User: The target is a DUF4258 domain-containing protein.
Target sequence: MRIQSNLKPRDYTEKEVCRIINPKQRDLYIKHRVFPIDMYPSVTDDGKDIIVYIFLIEETKELFLQWLNHTLE
Starting nanobody, numbered sequentially along the chain: DVQLVESGGGSVQAGGSLRLSCAASGKISDILVMGWFRQAPGKEREGVAAGYRISGGTYYADSVKGRFTVSLDNAENTVYLQMNSLKPEDTALYYCAAIRQGNSYDDGRDRVDYWGQGTQVTVSS

A model of the two together, with the target as the first chain:
């Protein structure tokens, strides 16, 4: 049996997206049913391995303000 | 390496208007969002309005929707806040804010990368 994916990956331009490395911000976006369209491994300036999650700005714009205000739940 | 300089604050009667400006200089090429926060006495700082520099999207707190307009002039690297129909509860110190692409979360770190010095807005009854 096949399970329907919620993910809809696509090509994107730098200006369409925001790069999210914060796990809490990512999980809160997903809780609101906003999913990343891409992800890739990276390294912080201090050498820590991370994953970068790519979200469309159009889908995250209102959540981002709530995140900044510490009101995103 | 990024400097934000606010102007335009002042005192006004309820129902009046003010326009805030914030000029950005320095290493601004990877700034994703510019916007405005405010802090009233005894309250937490809150986001008021924000604009995406490249995509052009804008966002507002519910308390200011329809009254405040944020706009960006990328040629002058300036963000504006037009405040109309001002109320006494809009009285606060208003801060320009800038957020870089790839801003990281930390329990002790600000979610905003750069702050201006603040400009006072006072709305009297």

Expert: All structures and outcomes here come from prediction, not measurement, and real binding may differ.

User: Rate Ile54→His/Gly57→Thr as positive, negative, or null for affinity.

Expert: Positive, the model predicts. The start has no reliable docked position, but now, in CDR2, His54 rests against the target's Lys15, while Thr57 meets the target's Ile57 and Lys61 and hydrogen-bonds to its Glu58. Threonine's methyl and hydroxyl plausibly suit this mixed surface, though neither mutation can be credited alone. This becomes the running best.

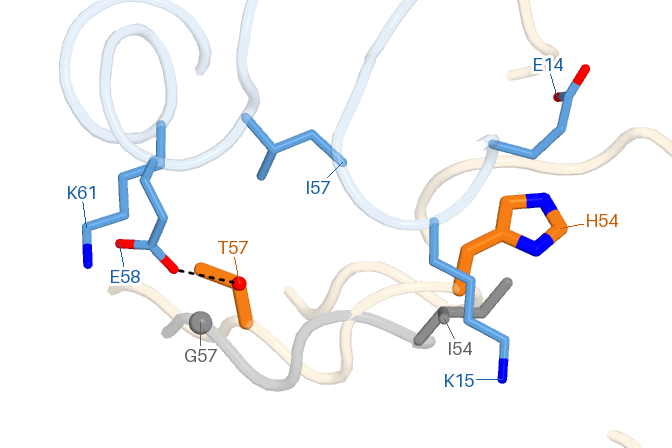
Ile54→His/Gly57→Thr near the target's Lys15, Ile57, Glu58 and Lys61, with old side chains gray, new ones orange and target residues blue. Throughout, dashed lines are the polar contacts of just the one model drawn; only those that persist from model to model count as bonds in the text.

User: State how Ser104→Asp alters the interaction with the target.

Expert: It leaves the predicted interaction about the same, so it is not adopted. Either CDR3 residue bonds to the target's Asn22 through its own backbone, which may be why the side chain matters little. The binder's His54 gains a hydrogen bond while Thr57 loses one.

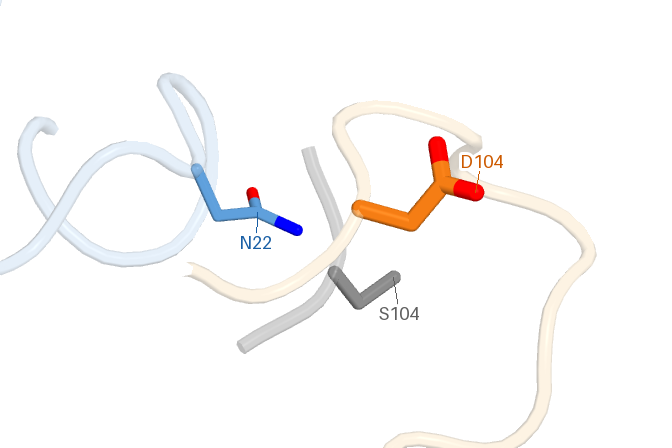
Ser104→Asp beside the target's Asn22.

User: Does Tyr52→His weaken or strengthen binding?

Expert: Neither; predicted binding is steady, and tyrosine stays. In CDR2, the smaller ring still touches the target's Ile57 but loses Phe64, and the binder's Gly102 loses a backbone bond to the target's Arg19. Both appear dispensable here.

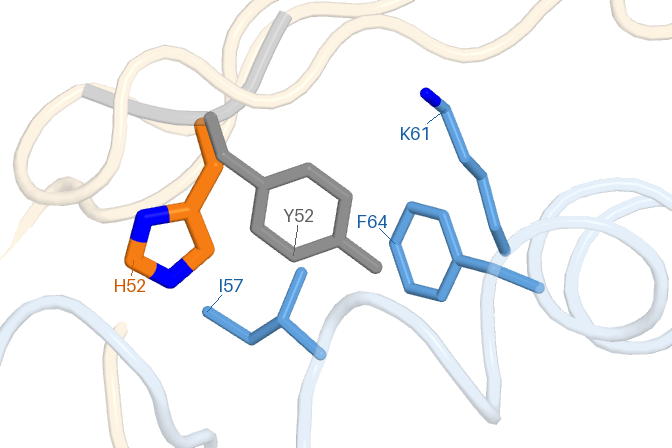
Tyr52→His with the target's Ile57, Lys61 and Phe64.

User: Give me a call on Tyr105→Lys: keep, cut, or indifferent?

Expert: Indifferent; modelled binding is flat, and the running best stands. This CDR3 tyrosine lies against the target's Ile21, Pro23, Lys48 and Ile50. Lysine trades that for a backbone bond to Asn22, and the binder's Ser104 takes up contact with Ile21, perhaps compensating.

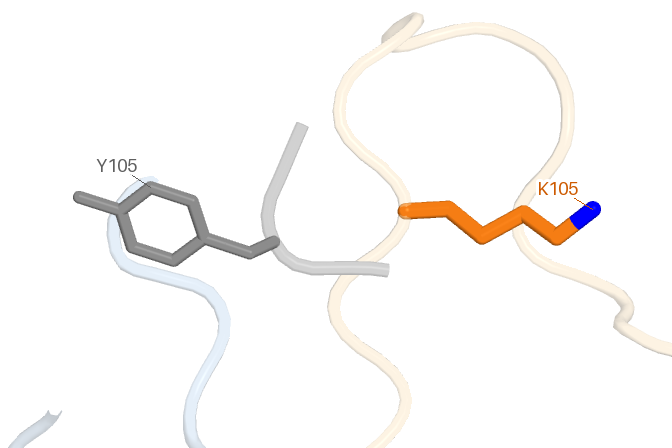
Tyr105→Lys, with the old binder laid onto the new pose and no target residue near enough to draw.

User: And how does Tyr105→Asp rate?

Expert: Null, most likely, by prediction, so it is not carried forward. Aspartate keeps the target's Pro23 and forms a salt bridge with Lys48, but gives up Ile21 and Ile50. With a ring and either charge faring alike, the position seems tolerant.

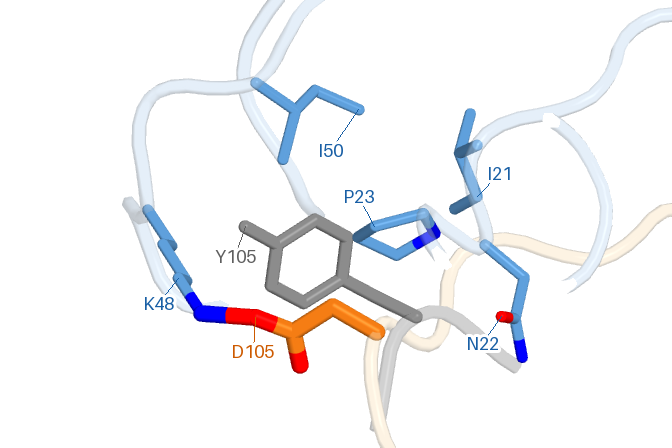
Tyr105→Asp among the target's Ile21, Asn22, Pro23, Lys48 and Ile50.

User: How does Arg111→Trp alter the interaction?

Expert: The predicted interaction is diminished, and the mutation is dropped. Despite sitting near the target's like-charged Lys24, this CDR3 arginine lies along Trp67, Leu68 and His70, hydrogen-bonding to His70 and the Trp67 backbone. With tryptophan, the binder has no dependable pose. A rigid ring probably cannot mimic a flexible chain tipped with hydrogen-bond donors.

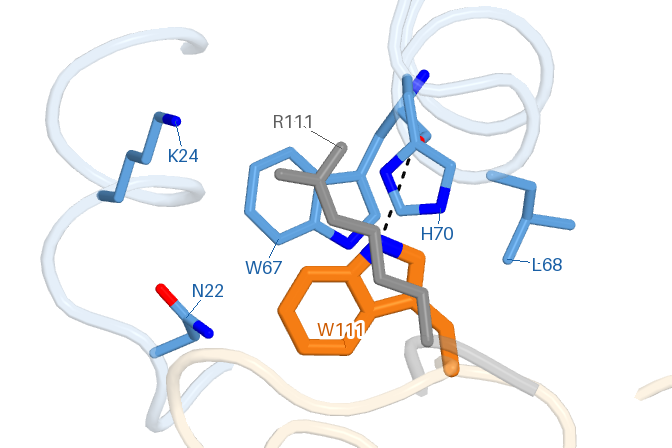
Arg111→Trp by the target's Lys24, Trp67, Leu68 and His70.

User: Does Asp106→Ser weaken or strengthen binding?

Expert: It is expected to weaken it, so aspartate stays. This CDR3 residue only grazes the target's Asn22, yet with serine the model finds no convincing placement. So light a contact doesn't explain the loss; aspartate may help shape the loop.

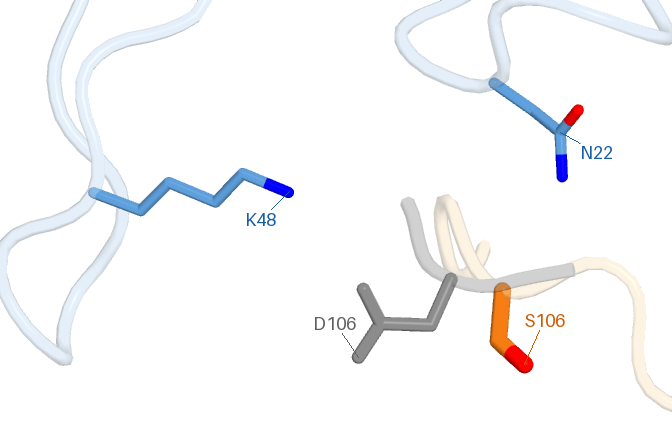
Asp106→Ser near the target's Asn22 and Lys48.

User: Keep, cut, or indifferent on Asn103→Tyr/Arg111→Met?

Expert: Cut; predicted binding worsens, and the pose becomes uncertain. In CDR3, Asn103 merely brushes the target's Ile21, while methionine lacks the donors Arg111 offers to the target's Trp67 and His70. Losing arginine is a plausible cause, but the two mutations can't be separated.

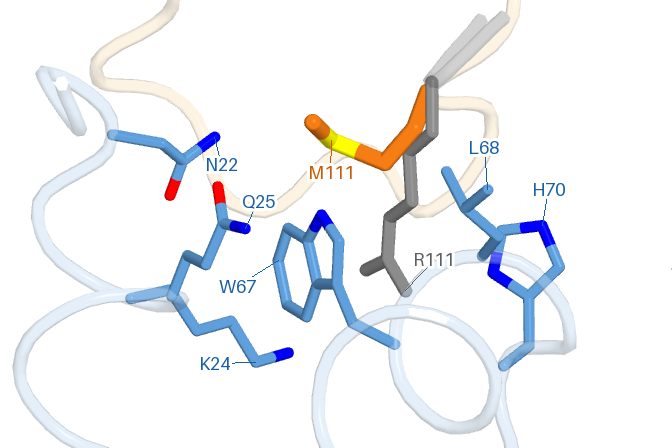
Arg111→Met amid the target's Lys24, Trp67, Leu68 and His70.

User: Rate Arg111→Pro for affinity.

Expert: Negative, the model suggests, and the running best is unchanged. No trustworthy pose remains. Proline has neither arginine's reach toward the target's Trp67 and His70 nor its donors, and it may also distort the loop.

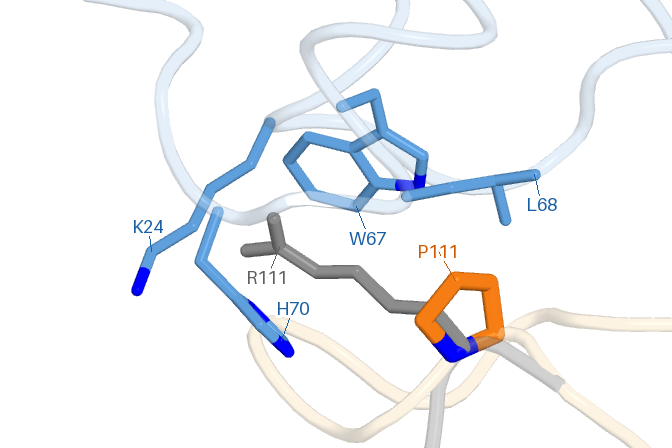
Arg111→Pro opposite the target's Lys24, Trp67, Leu68 and His70.

User: State what Ile99→Leu does to the interaction.

Expert: The computed interaction is enhanced, making this the running best. Both CDR3 residues sit against the target's helical Phe64 and Leu68, but leucine branches farther from the backbone and may fit this greasy patch better. Elsewhere, the binder's Tyr52 reaches the target's Cys18, His54 bonds to the Val17 backbone, and Lys65 forms a salt bridge with Glu62.

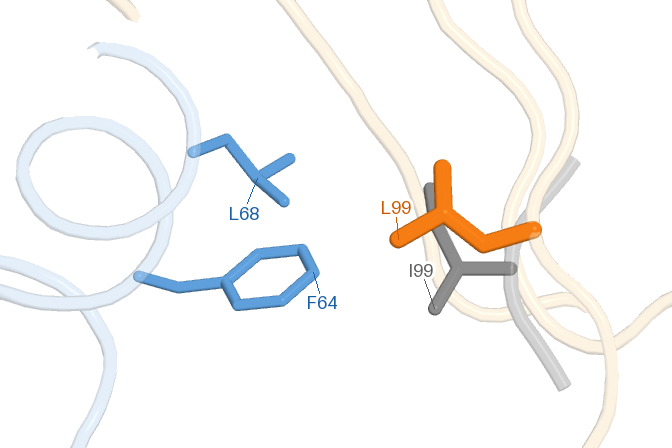
Ile99→Leu against the target's Phe64 and Leu68.

User: Does Tyr52→Phe weaken or strengthen binding?

Expert: Weakens, according to the prediction, so it is discarded. Phenylalanine keeps the target's Ile57 but loses Cys18, and the binder's His54 loses its bond to the Val17 backbone. Since histidine was tolerated in an earlier running best, a ring with a polar group may be preferred, though the tyrosine shows no hydrogen bond to the target.

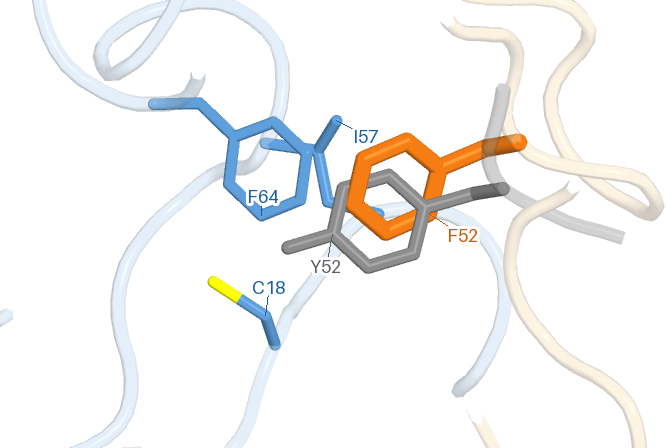
Tyr52→Phe with the target's Cys18, Ile57 and Phe64.

User: Your call on Arg111→Ile?

Expert: Cut; modelled binding worsens. Arginine's packing and its bond to the target's Trp67 backbone give way to no settled pose. Isoleucine removes the charge near the target's Lys24, but is presumably too short and nonpolar to substitute.

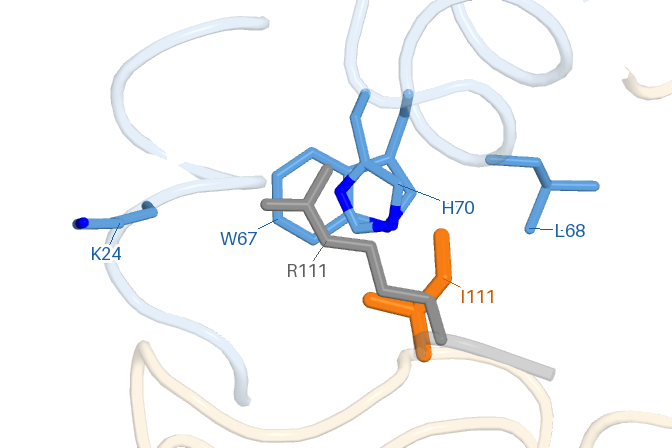
Arg111→Ile facing the target's Lys24, Trp67, Leu68 and His70.

User: Is Asp107→Tyr positive, negative, or null?

Expert: Negative, as predicted affinity goes, and aspartate is retained. This CDR3 residue forms a salt bridge with the target's Lys24, whereas tyrosine only leans on Pro23. The binder's Asp106 also loses a backbone bond to the target's Asn22. The charge pair seems worth more than the ring's packing.

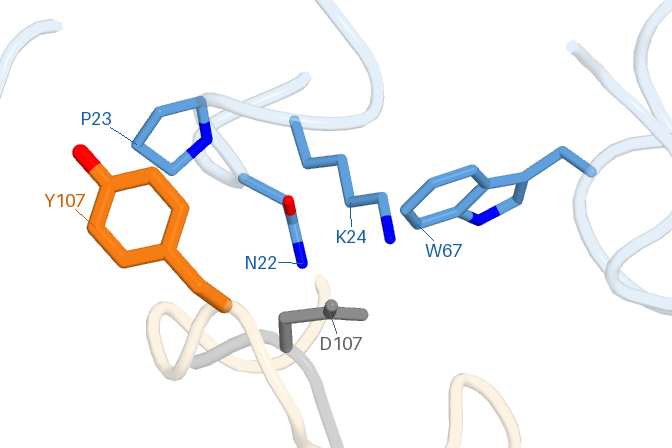
Asp107→Tyr near the target's Asn22, Pro23, Lys24 and Trp67.

User: How does Arg111→Tyr change the interaction?

Expert: It is diminished in the model, so arginine stays. Tyrosine still covers the target's Trp67, Leu68 and His70, but the bond to the Trp67 backbone goes, as does contact between the binder's Leu99 and the target's Phe64. Packing alone appears insufficient here.

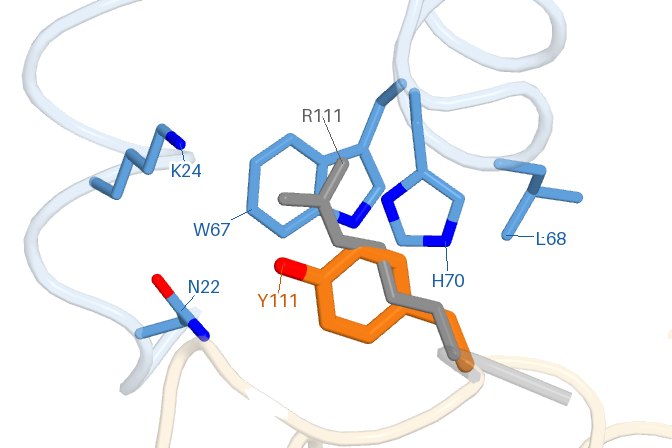
Arg111→Tyr alongside the target's Lys24, Trp67, Leu68 and His70.

User: Does Ala50→Ser weaken or strengthen binding?

Expert: Strengthens, by prediction, and this becomes the running best. In CDR2, alanine just skims the target's Leu65, and serine has no consistent target contact, so the benefit is probably indirect. The binder's Tyr59 exchanges the target's Phe64 for Glu62, and Gln101 meets Cys18 and Arg19, while Tyr52 loses Cys18 and His54 loses its Val17 bond.

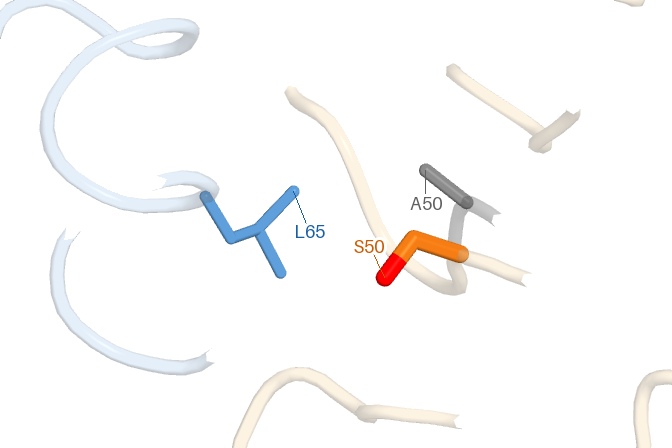
Ala50→Ser near the target's Leu65.

User: Give me a call on Leu32→Phe.

Expert: Keep; predicted binding improves, giving a new running best. This CDR1 leucine hardly reaches the target's Val17, Cys18 and Ile57, whereas phenylalanine settles against Cys18 and Ile57. The larger ring likely fills a hydrophobic gap. Contact with the target's Lys61 passes from the binder's Thr57 to Tyr52.

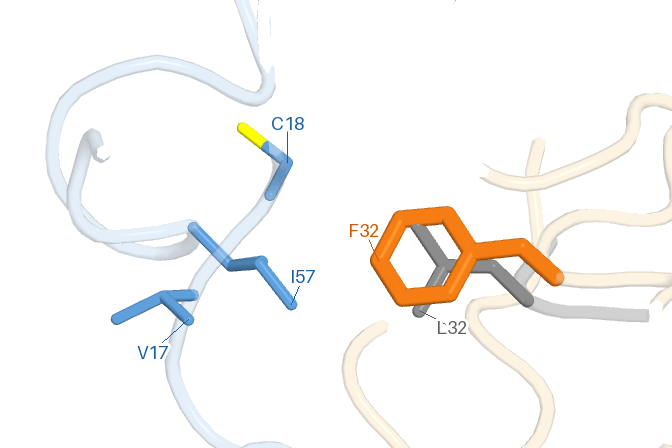
Leu32→Phe by the target's Val17, Cys18 and Ile57.

User: Rate Val33→Pro for affinity.

Expert: Strongly negative in the prediction, so valine stays. Both CDR1 residues touch the target's Phe64, but with proline the neighboring Phe32 loses the target's Cys18 and Ile57, and the binder's Tyr52 loses Lys61. Proline's constrained backbone may pull the Phe32 ring out of place.

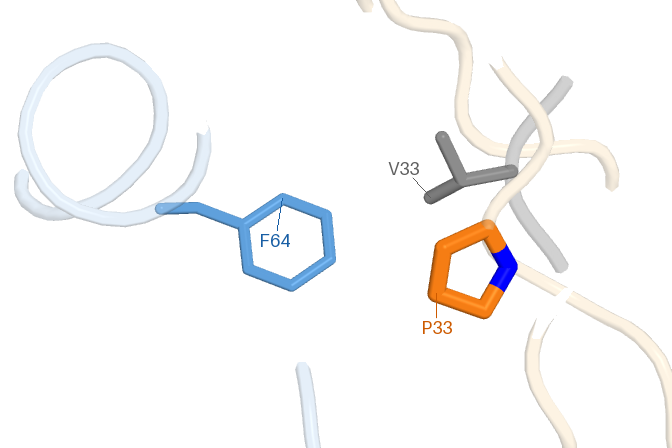
Val33→Pro against the target's Phe64.

User: State how Ser50→Ala alters the interaction.

Expert: The predicted interaction is greatly diminished, and serine remains. The restored alanine makes only glancing contact with the target's Phe64 and Leu65, while the binder's Tyr52 loses Lys61 and Thr57 loses its bond to Glu58. Serine may organize CDR2 from within, though the contacts don't show how.

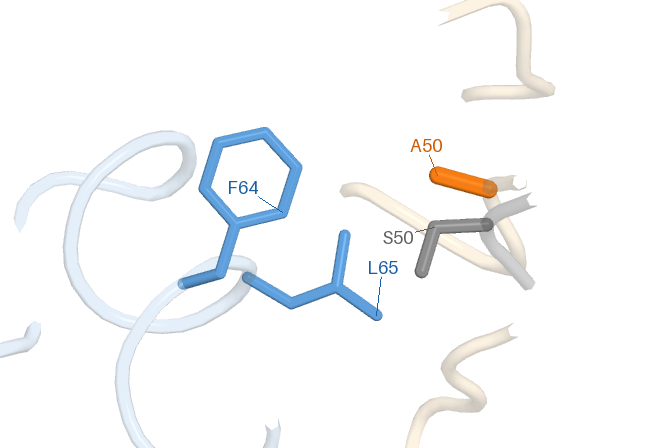
Ser50→Ala near the target's Phe64 and Leu65.

User: Which design comes out best overall?

Expert: The one carrying Leu32→Phe/Ala50→Ser/Ile54→His/Gly57→Thr/Ile99→Leu. It is predicted to do far better than the start, with moderate confidence in its interface.
Final sequence: DVQLVESGGGSVQAGGSLRLSCAASGKISDIFVMGWFRQAPGKEREGVASGYRHSGTTYYADSVKGRFTVSLDNAENTVYLQMNSLKPEDTALYYCAALRQGNSYDDGRDRVDYWGQGTQVTVSS

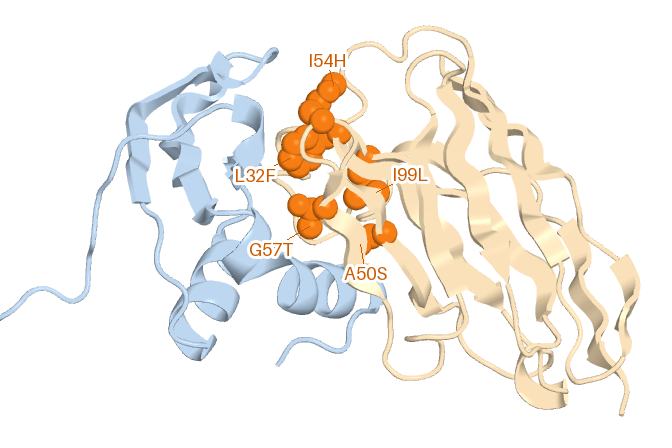
The final complex, with the target pale blue, the binder pale orange and side chains that differ from the start as orange spheres.

User: What does this target want from a binder?

Expert: The predictions favor hydrophobic cover for the target's Phe64 and Leu68, supplied by the binder's Val33, Leu99 and framework Phe37, plus an aromatic ring at binder position 32 against the target's Cys18 and Ile57. Along the target's stretch from Ile57 to Leu65, the binder's Tyr52 and Tyr59 provide packing, and Thr57, introduced together with His54, hydrogen-bonds to Glu58.

They also favor arginine at binder position 111, packing and hydrogen-bonding at the target's Trp67 and His70. Binder positions 106 and 107 do better with aspartate than with the replacements tried, and position 50 prefers serine despite making no steady contact. Positions 104 and 105 look tolerant.

The changes they disfavor in the binder are proline at 33, alanine at 50, phenylalanine at 52, and trading Arg111 for an aromatic or nonpolar side chain.